User: The target is a T9SS type A sorting domain-containing protein from Flavobacteriaceae, and the binder is an 86-residue minibinder.

Target: NHVINPSTQTNIEGLSIYPNPVNNQRTFINIASKLSLIKNIEVFDVLGKRVFTTVLSGKELNISNLRKGVYILRITENNISESRKLVIK

Starting design: ESLIKALKKLLKKAANAGDNAMVKFMKVTARVADYLTDSEKEELLKFAANPDDDDGDDDDGDDGDIDDLIEDFEKNLPAYLAAKKQ

The two are predicted to dock like this:
Amino acid sequence: NHVINPSTQTNIEGLSIYPNPVNNQRTFINIASKLSLIKNIEVFDVLGKRVFTTVLSGKELNISNLRKGVYILRITENNISESRKLVIK
Amino acid sequence: ESLIKALKKLLKKAANAGDNAMVKFMKVTARVADYLTDSEKEELLKFAANPDDDDGDDDDGDDGDIDDLIEDFEKNLPAYLAAKKQ
Repeated sequence: NHVINPSTQTNIEGLSIYPNPVNNQRTFINIASKLSLIKNIEVFDVLGKRVFTTVLSGKELNISNLRKGVYILRITENNISESRKLVIK
Repeated sequence: ESLIKALKKLLKKAANAGDNAMVKFMKVTARVADYLTDSEKEELLKFAANPDDDDGDDDDGDDGDIDDLIEDFEKNLPAYLAAKKQ
């Protein structure tokens, strides 16, 4: 049997990133979701430059390479993408 | 009327409007980033972190939707770029 395609699903249920804002002294932030599946993470600065990308099988995103500033995270889980603003102070 | 000033105005509006507006701003900025000097890029990145730290020059008459402001920015972009070549 073919699985019913949930054509209206446009978000990652329960998606949260924390802490946000995050202190520049921290090495990691958490990215959590209800399904807790493997996620593709793309990190952009506000100029649109993709500063890195990674695959998370756990919750912790390493931010030690990012200086203070504002970034956009594009997070993809189960072929559904959402964006979040990340603030590093 | 300068490019960096126009981008700061957009960024301030996008920062106050939420995550999707920031994505729209980022996409606009990516298309014009090559026209910014490294100093202007640094200025914009620092402004993004503290948009409310501007000199208090608040333009209350511009409460437009981020989509409308981006459209206006794009219409004026040739003028901004022409001014930079001087």

How does the design sit?

Advisor: Its second and third helices lie against a largely hydrophobic patch. Binder M22 and M26 meet target I72, with M26 also reaching F44 and G48. Binder T29, K41, L44 and L45 surround target L47, while binder A48 rests on target V46 and V70. Binder D19 lies against target R84 and K85, and binder E42 forms a salt bridge with target R67.

All structures and binding effects here are computed predictions, not measurements. Each mutant builds on the best design so far and is compared with it, and only gains carry forward.

User: What do D19E, L36K and A48G do?

Advisor: D19 touches target R84 and K85, A48 touches target V46 and V70, and L36 has no stable contact. Predicted binding is weaker. E19 shifts to target S83 and R84, K36 grazes target L47, and G48 only brushes target V70. Removing alanine's methyl may loosen both packing and helix, though the swaps are not separated.

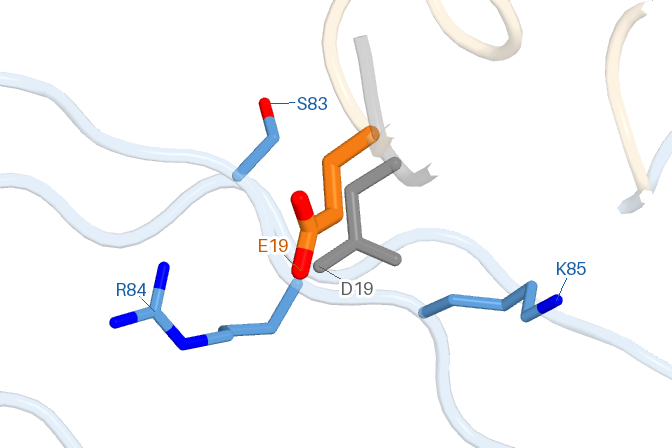
D19E beside target S83, R84 and K85, with the old side chain gray, the new one orange and target residues blue. Each close-up shows one of several predicted models, with close polar atoms joined by dashes; only those that persist from model to model count as bonds in the text.

User: And T29S alone?

Advisor: T29, in helix 2, rests on target L47. The swap brings a large predicted gain and is kept. S29 still meets L47 and adds a hydrogen bond to the backbone of target V46. Shedding threonine's methyl probably lets the hydroxyl approach this loop at a better angle.

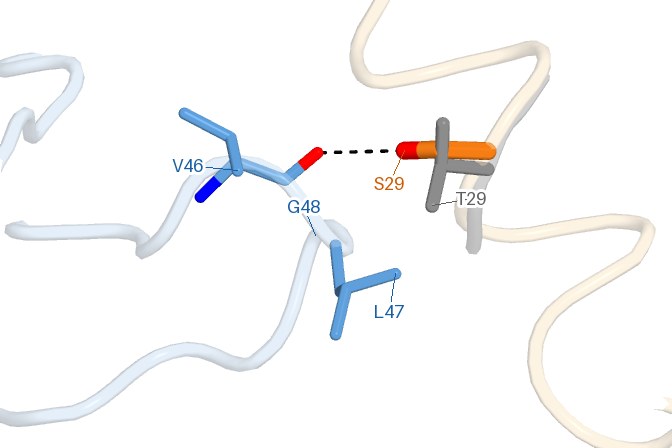
T29S with target V46, L47 and G48.

User: What about G18S?

Advisor: G18 sits in a loop without lasting target contact. Predicted binding is about the same. S18 finds no partner either, although binder D19 regains the packing against target K85 that lapses with T29S.

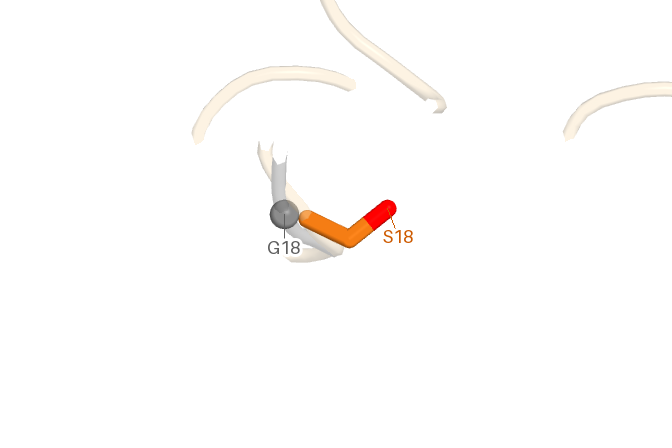
G18S, with no target residue near enough to draw.

User: How do L36Y, K41P and A49V fare?

Advisor: L36 brushes target L47, K41 leans on it, and A49 grazes target G69 and V70. Predicted binding is much weaker. V49 settles against G69, but Y36 and P41 only skim L47, and binder S29 loses its hydrogen bond. Proline may distort helix 3 and shift the fit around the target loop.

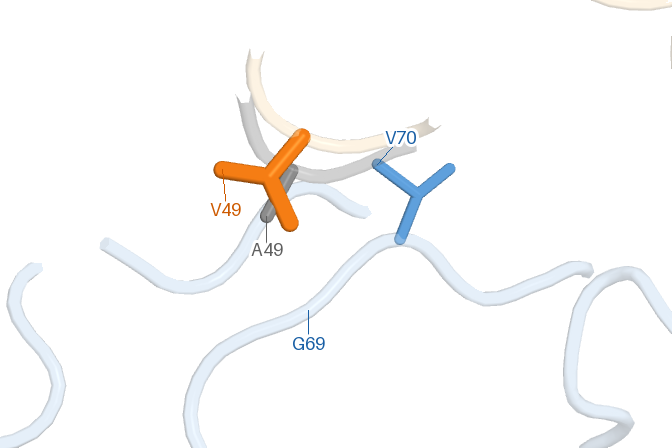
A49V with target G69 and V70.

User: What happens with A15V, V23T and M26A?

Advisor: A15's backbone hydrogen-bonds to target K85, V23 skims target I72 and S83, and M26 covers target F44, G48 and I72. The result is a large predicted loss. V15 and T23 preserve the old contacts, whereas A26 only grazes the surface. Losing methionine's long nonpolar chain probably leaves a gap, though no mutant isolates this.

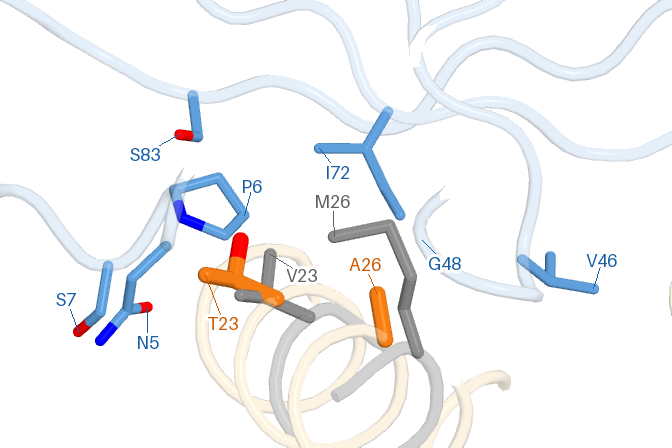
M26A and V23T among target residues including V46, G48, I72 and S83.

User: And A15L, V23S and A48G?

Advisor: A15 bonds to target K85, V23 skims target I72 and S83, and A48 meets target V46 and V70. This mutant shows a predicted loss. L15 keeps the bond and reaches V70, but S23 brushes only S83, G48 scarcely meets V70, and binder S29 stops packing against target L47. Both mutants containing A48G lose, which casts suspicion on glycine there.

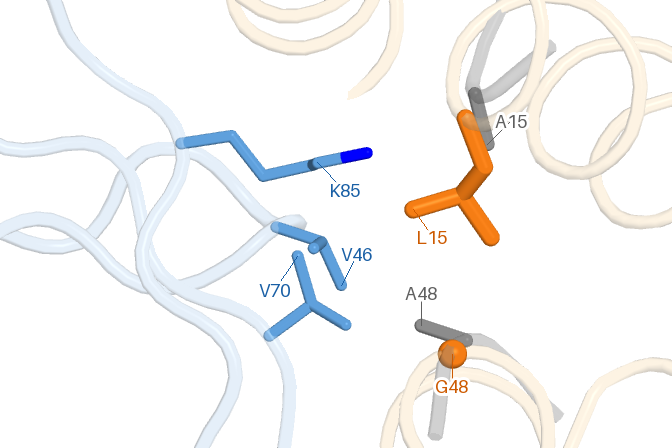
A15L and A48G with target V46, V70 and K85.

User: What does D65P do?

Advisor: D65 is a loop residue with no regular target partner. Predicted binding holds level. P65 has none either, and the loop presumably accommodates its rigid ring.

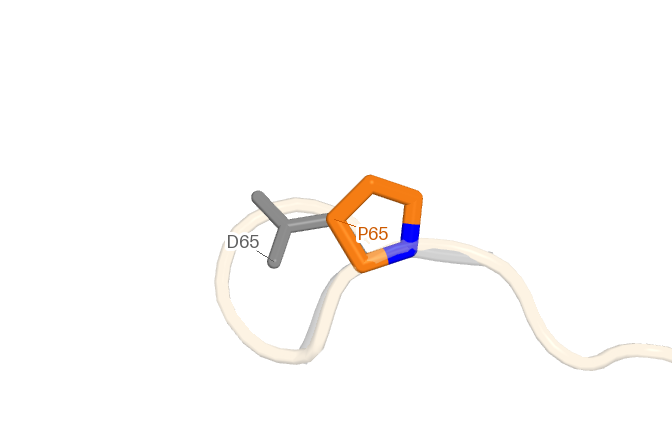
D65P, with no target residue in drawing range.

User: How about D58G?

Advisor: D58, also in a loop, stays off the target. There is essentially no predicted change. G58 stays off too, suggesting that this charge matters little to the interface.

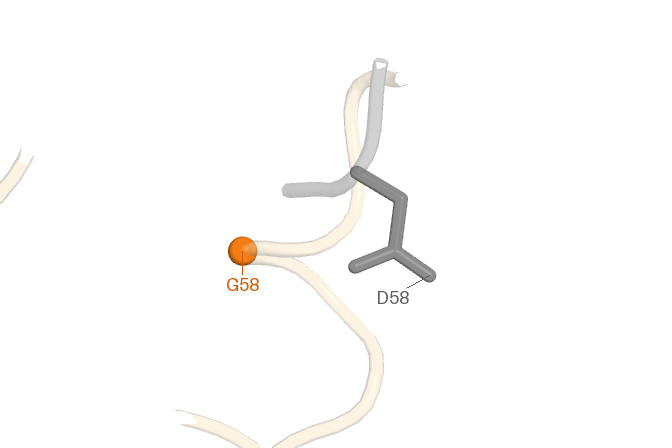
D58G, with the old binder laid onto the new pose and no target residue close enough to show.

User: What comes of A15Y, D19Q and S29M?

Advisor: A15 and D19 hydrogen-bond to target K85, and D19 also touches target R84. S29 bonds to target V46 and touches L47. Predicted binding weakens. Y15 adds packing against target V70 and K85, but Q19 and M29 pack without their predecessors' bonds to the target backbone. The extra packing apparently cannot replace those bonds.

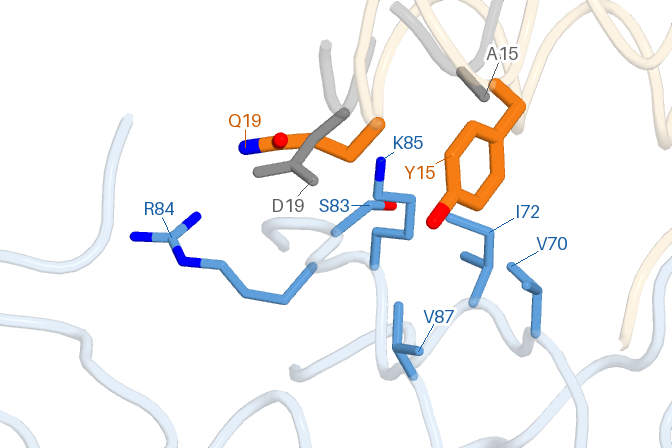
D19Q and A15Y near target V70, I72, R84 and K85.

User: And M22A, F25H and L44N?

Advisor: M22 lies on target I72 and K85, F25 brushes target V46, and L44 meets target L47. A large predicted loss follows. A22 retains only K85, H25 still brushes V46, and N44 loses contact. Binder L7, L11 and A17 gain contacts, but S29 loses its bond and A48 its packing. Smaller or more polar side chains probably unsettle the hydrophobic face.

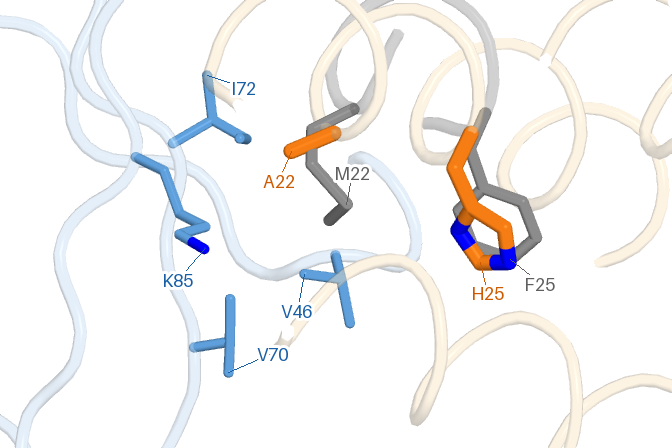
M22A and F25H with target V46, V70, I72 and K85.

User: What about A15V, A30S and E74K?

Advisor: A15's backbone bonds to target K85, A30 grazes target L47 and G48, and E74, in helix 4, has no stable contact. Predicted binding is stronger, so all three join T29S in the best design so far. Their own contacts stay the same, while binder M22 gains target V46 and binder L44 leaves target L47. The contacts do not clearly explain the gain or single out a swap.

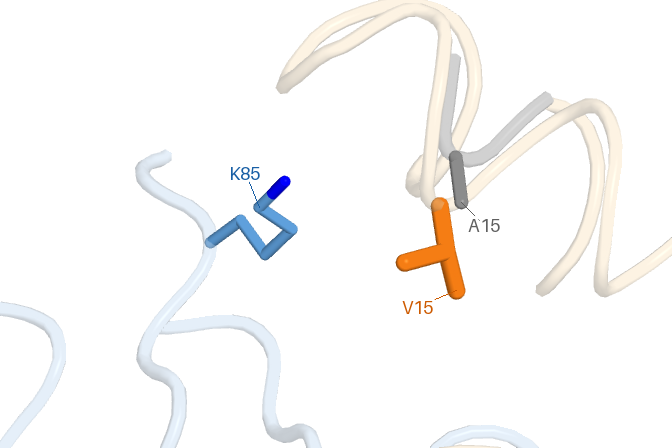
A15V beside target K85.

User: How do I4V, G18S and G56V fare?

Advisor: I4, in helix 1, and both loop glycines lack lasting target contacts. Predicted binding hardly moves, so the swaps are dropped. The replacements also stay clear, which may explain the tolerance, although binder L44 returns to target L47.

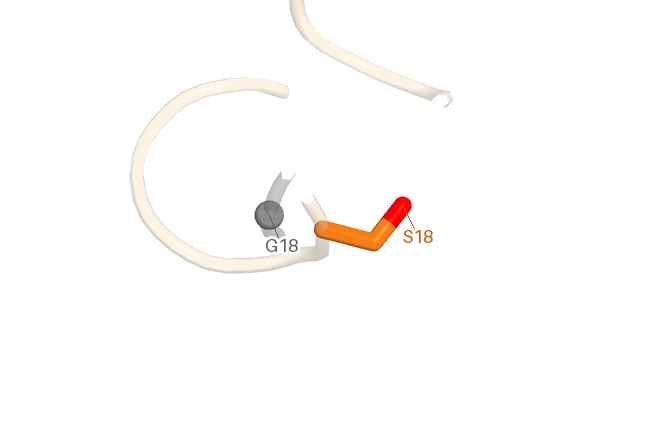
G18S, with no target residue near enough to appear.

User: What happens with F25M, M26L and A33P?

Advisor: F25 now rests on target V46, M26 covers target F44, G48 and I72, and A33 skims target L47. Predicted binding is far weaker. L26 keeps methionine's partners and adds V46, but M25 and P33 lose contact, and binder A48 leaves target V70. Losing the aromatic ring or putting proline in helix 2 could be responsible.

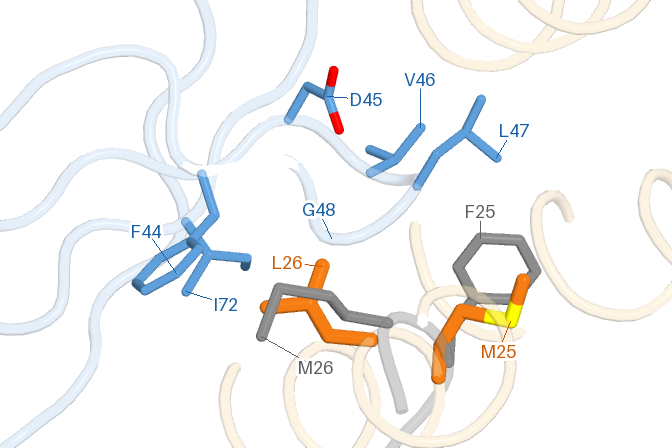
M26L and F25M with target F44, V46, G48, I72 and their neighbors.

User: And L11T, L36M and L45M?

Advisor: L11 touches target V46, L36 brushes target L47, and L45 lies against target D45 and L47. The predicted loss is large. Binder M36, A33 and L44 now press on L47, but M45 keeps only D45, and binder T11 and F25 come away from V46. Added contact with L47 seemingly fails to compensate for uncovering V46.

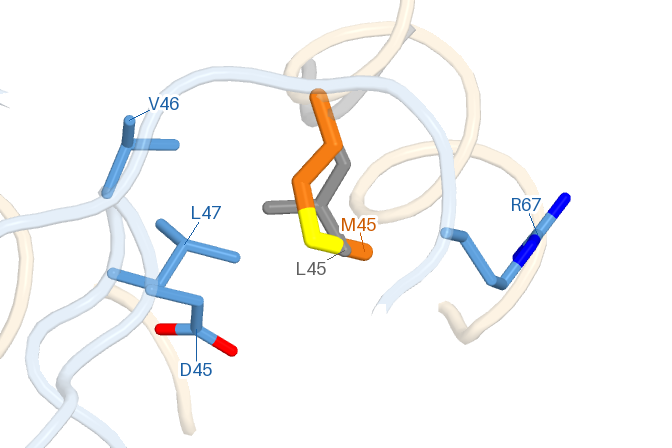
L45M with target D45, V46, L47 and R67.

User: What does K85L do, at the binder's own K85?

Advisor: This helix 4 lysine has no persistent target contact. Predicted binding is effectively unchanged. L85 has none either, so the position probably contributes little.

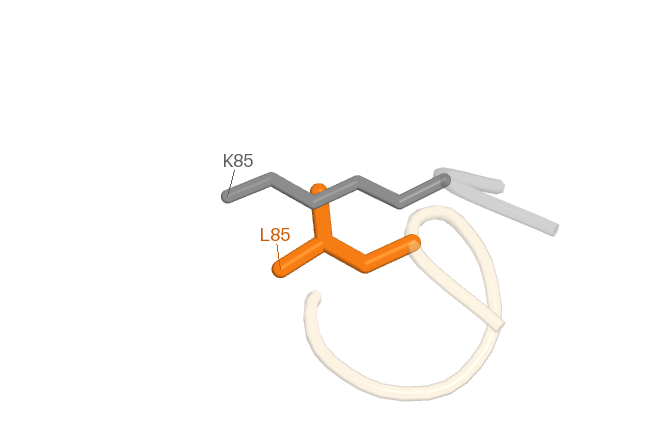
Binder K85L, with no target residue close enough to draw.

User: How about S29E, E42D and A48M?

Advisor: S29 bonds to target V46 and touches L47, E42 pairs with target R67, and A48 meets target V46 and V70. This gives a large predicted loss. The binder cannot be placed reliably, so its new contacts are unknown. Larger residues at 29 and 48 might crowd the interface, and the shorter aspartate might miss R67.

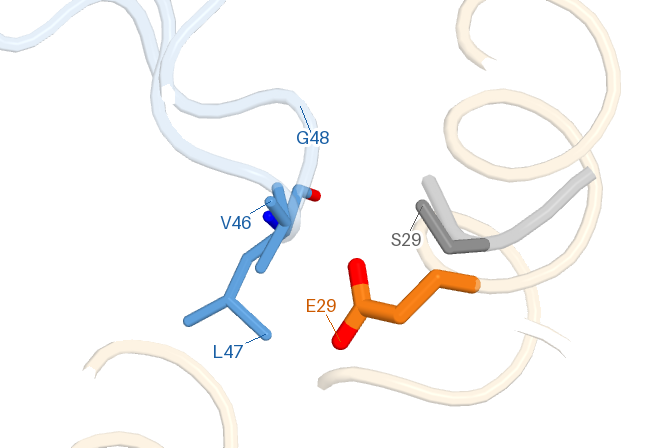
S29E with target V46, L47 and G48.

User: What comes of D19W, A33Y and L45N?

Advisor: D19 touches target R84 and bonds to the backbone of target K85. A33 skims target L47, and L45 meets target D45 and L47. Predicted binding weakens sharply. W19 moves to target I72 and S83, and Y33 meets target L47 and K49. N45 touches target V46 and G69 and bonds to the backbone of target K68 and V70. However, both hydrogen bonds to target K85 disappear, and binder F25 leaves V46. The new contacts probably repay less than is lost.

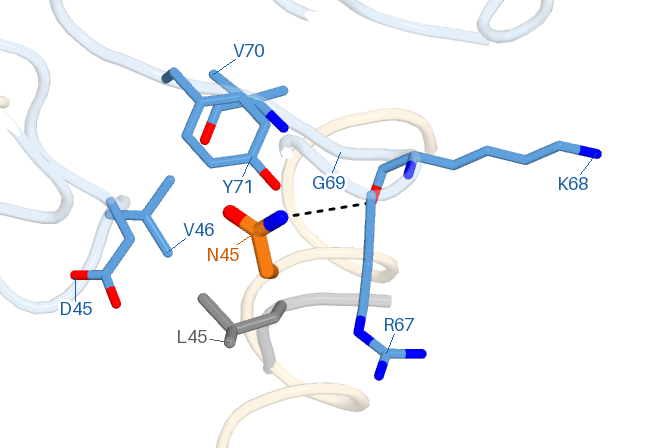
L45N among target residues including D45, V46, K68, G69 and V70.

User: And L11I, V15E and F25Y?

Advisor: L11 and F25 rest on target V46, and V15's backbone bonds to target K85. Predicted binding is much weaker. E15 keeps that bond, and Y25 adds one to V46's backbone while still packing there. But I11 loses contact, and binder M22 leaves both target residues. Altered branching and new polar groups may disrupt the nonpolar cluster around V46.

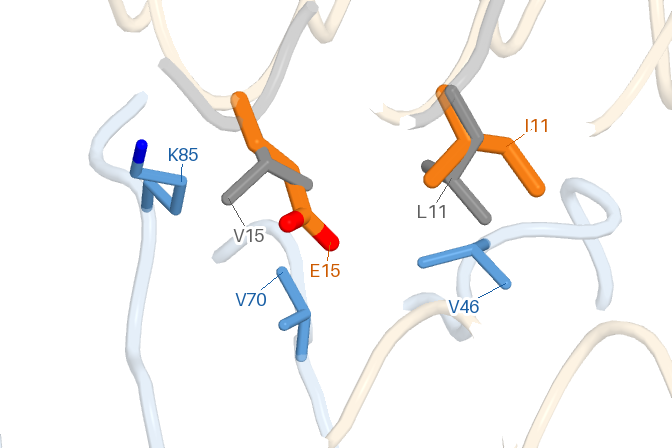
V15E and L11I with target V46, V70 and K85.

User: Which design comes out best overall?

Advisor: The one carrying A15V, T29S, A30S and E74K, whose predicted binding is much stronger than the starting design's, with a confidently modelled interface.

Final design: ESLIKALKKLLKKAVNAGDNAMVKFMKVSSRVADYLTDSEKEELLKFAANPDDDDGDDDDGDDGDIDDLIEDFKKNLPAYLAAKKQ

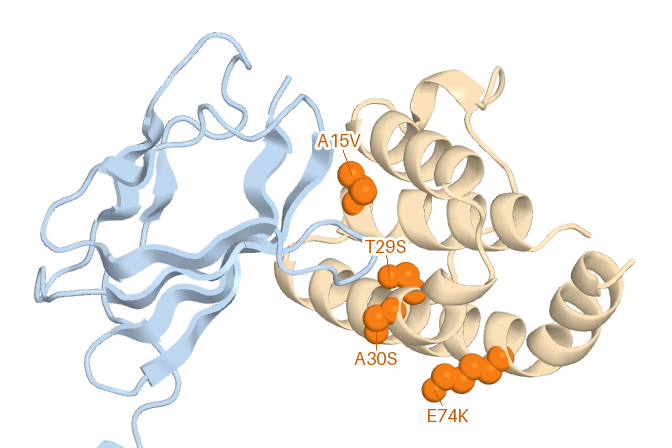
The final complex, with the target pale blue, the binder pale orange and side chains that differ from the start as orange spheres.

User: What does this target want from a binder?

Advisor: The predictions favor a hydrophobic cradle for the target's V46 and L47 loop and neighboring strands. Binder L11, M22, F25 and a small A48 surround V46, while L45 and K41 flank L47. Long, nonpolar M22 and M26 cover target I72.

They also favor precisely placed polar contacts, most clearly serine at binder 29 bonding to the backbone of target V46, the only gain traced to one swap. Binder D19 and the V15 backbone hold target K85, and acidic binder E42 pairs with target R67.

The warnings come from combined swaps and are less certain: avoid proline in the contacting helices, bulky residues at binder 29, glycine or bulk at 48, and shrinking the cradle's hydrophobic side chains or making them polar.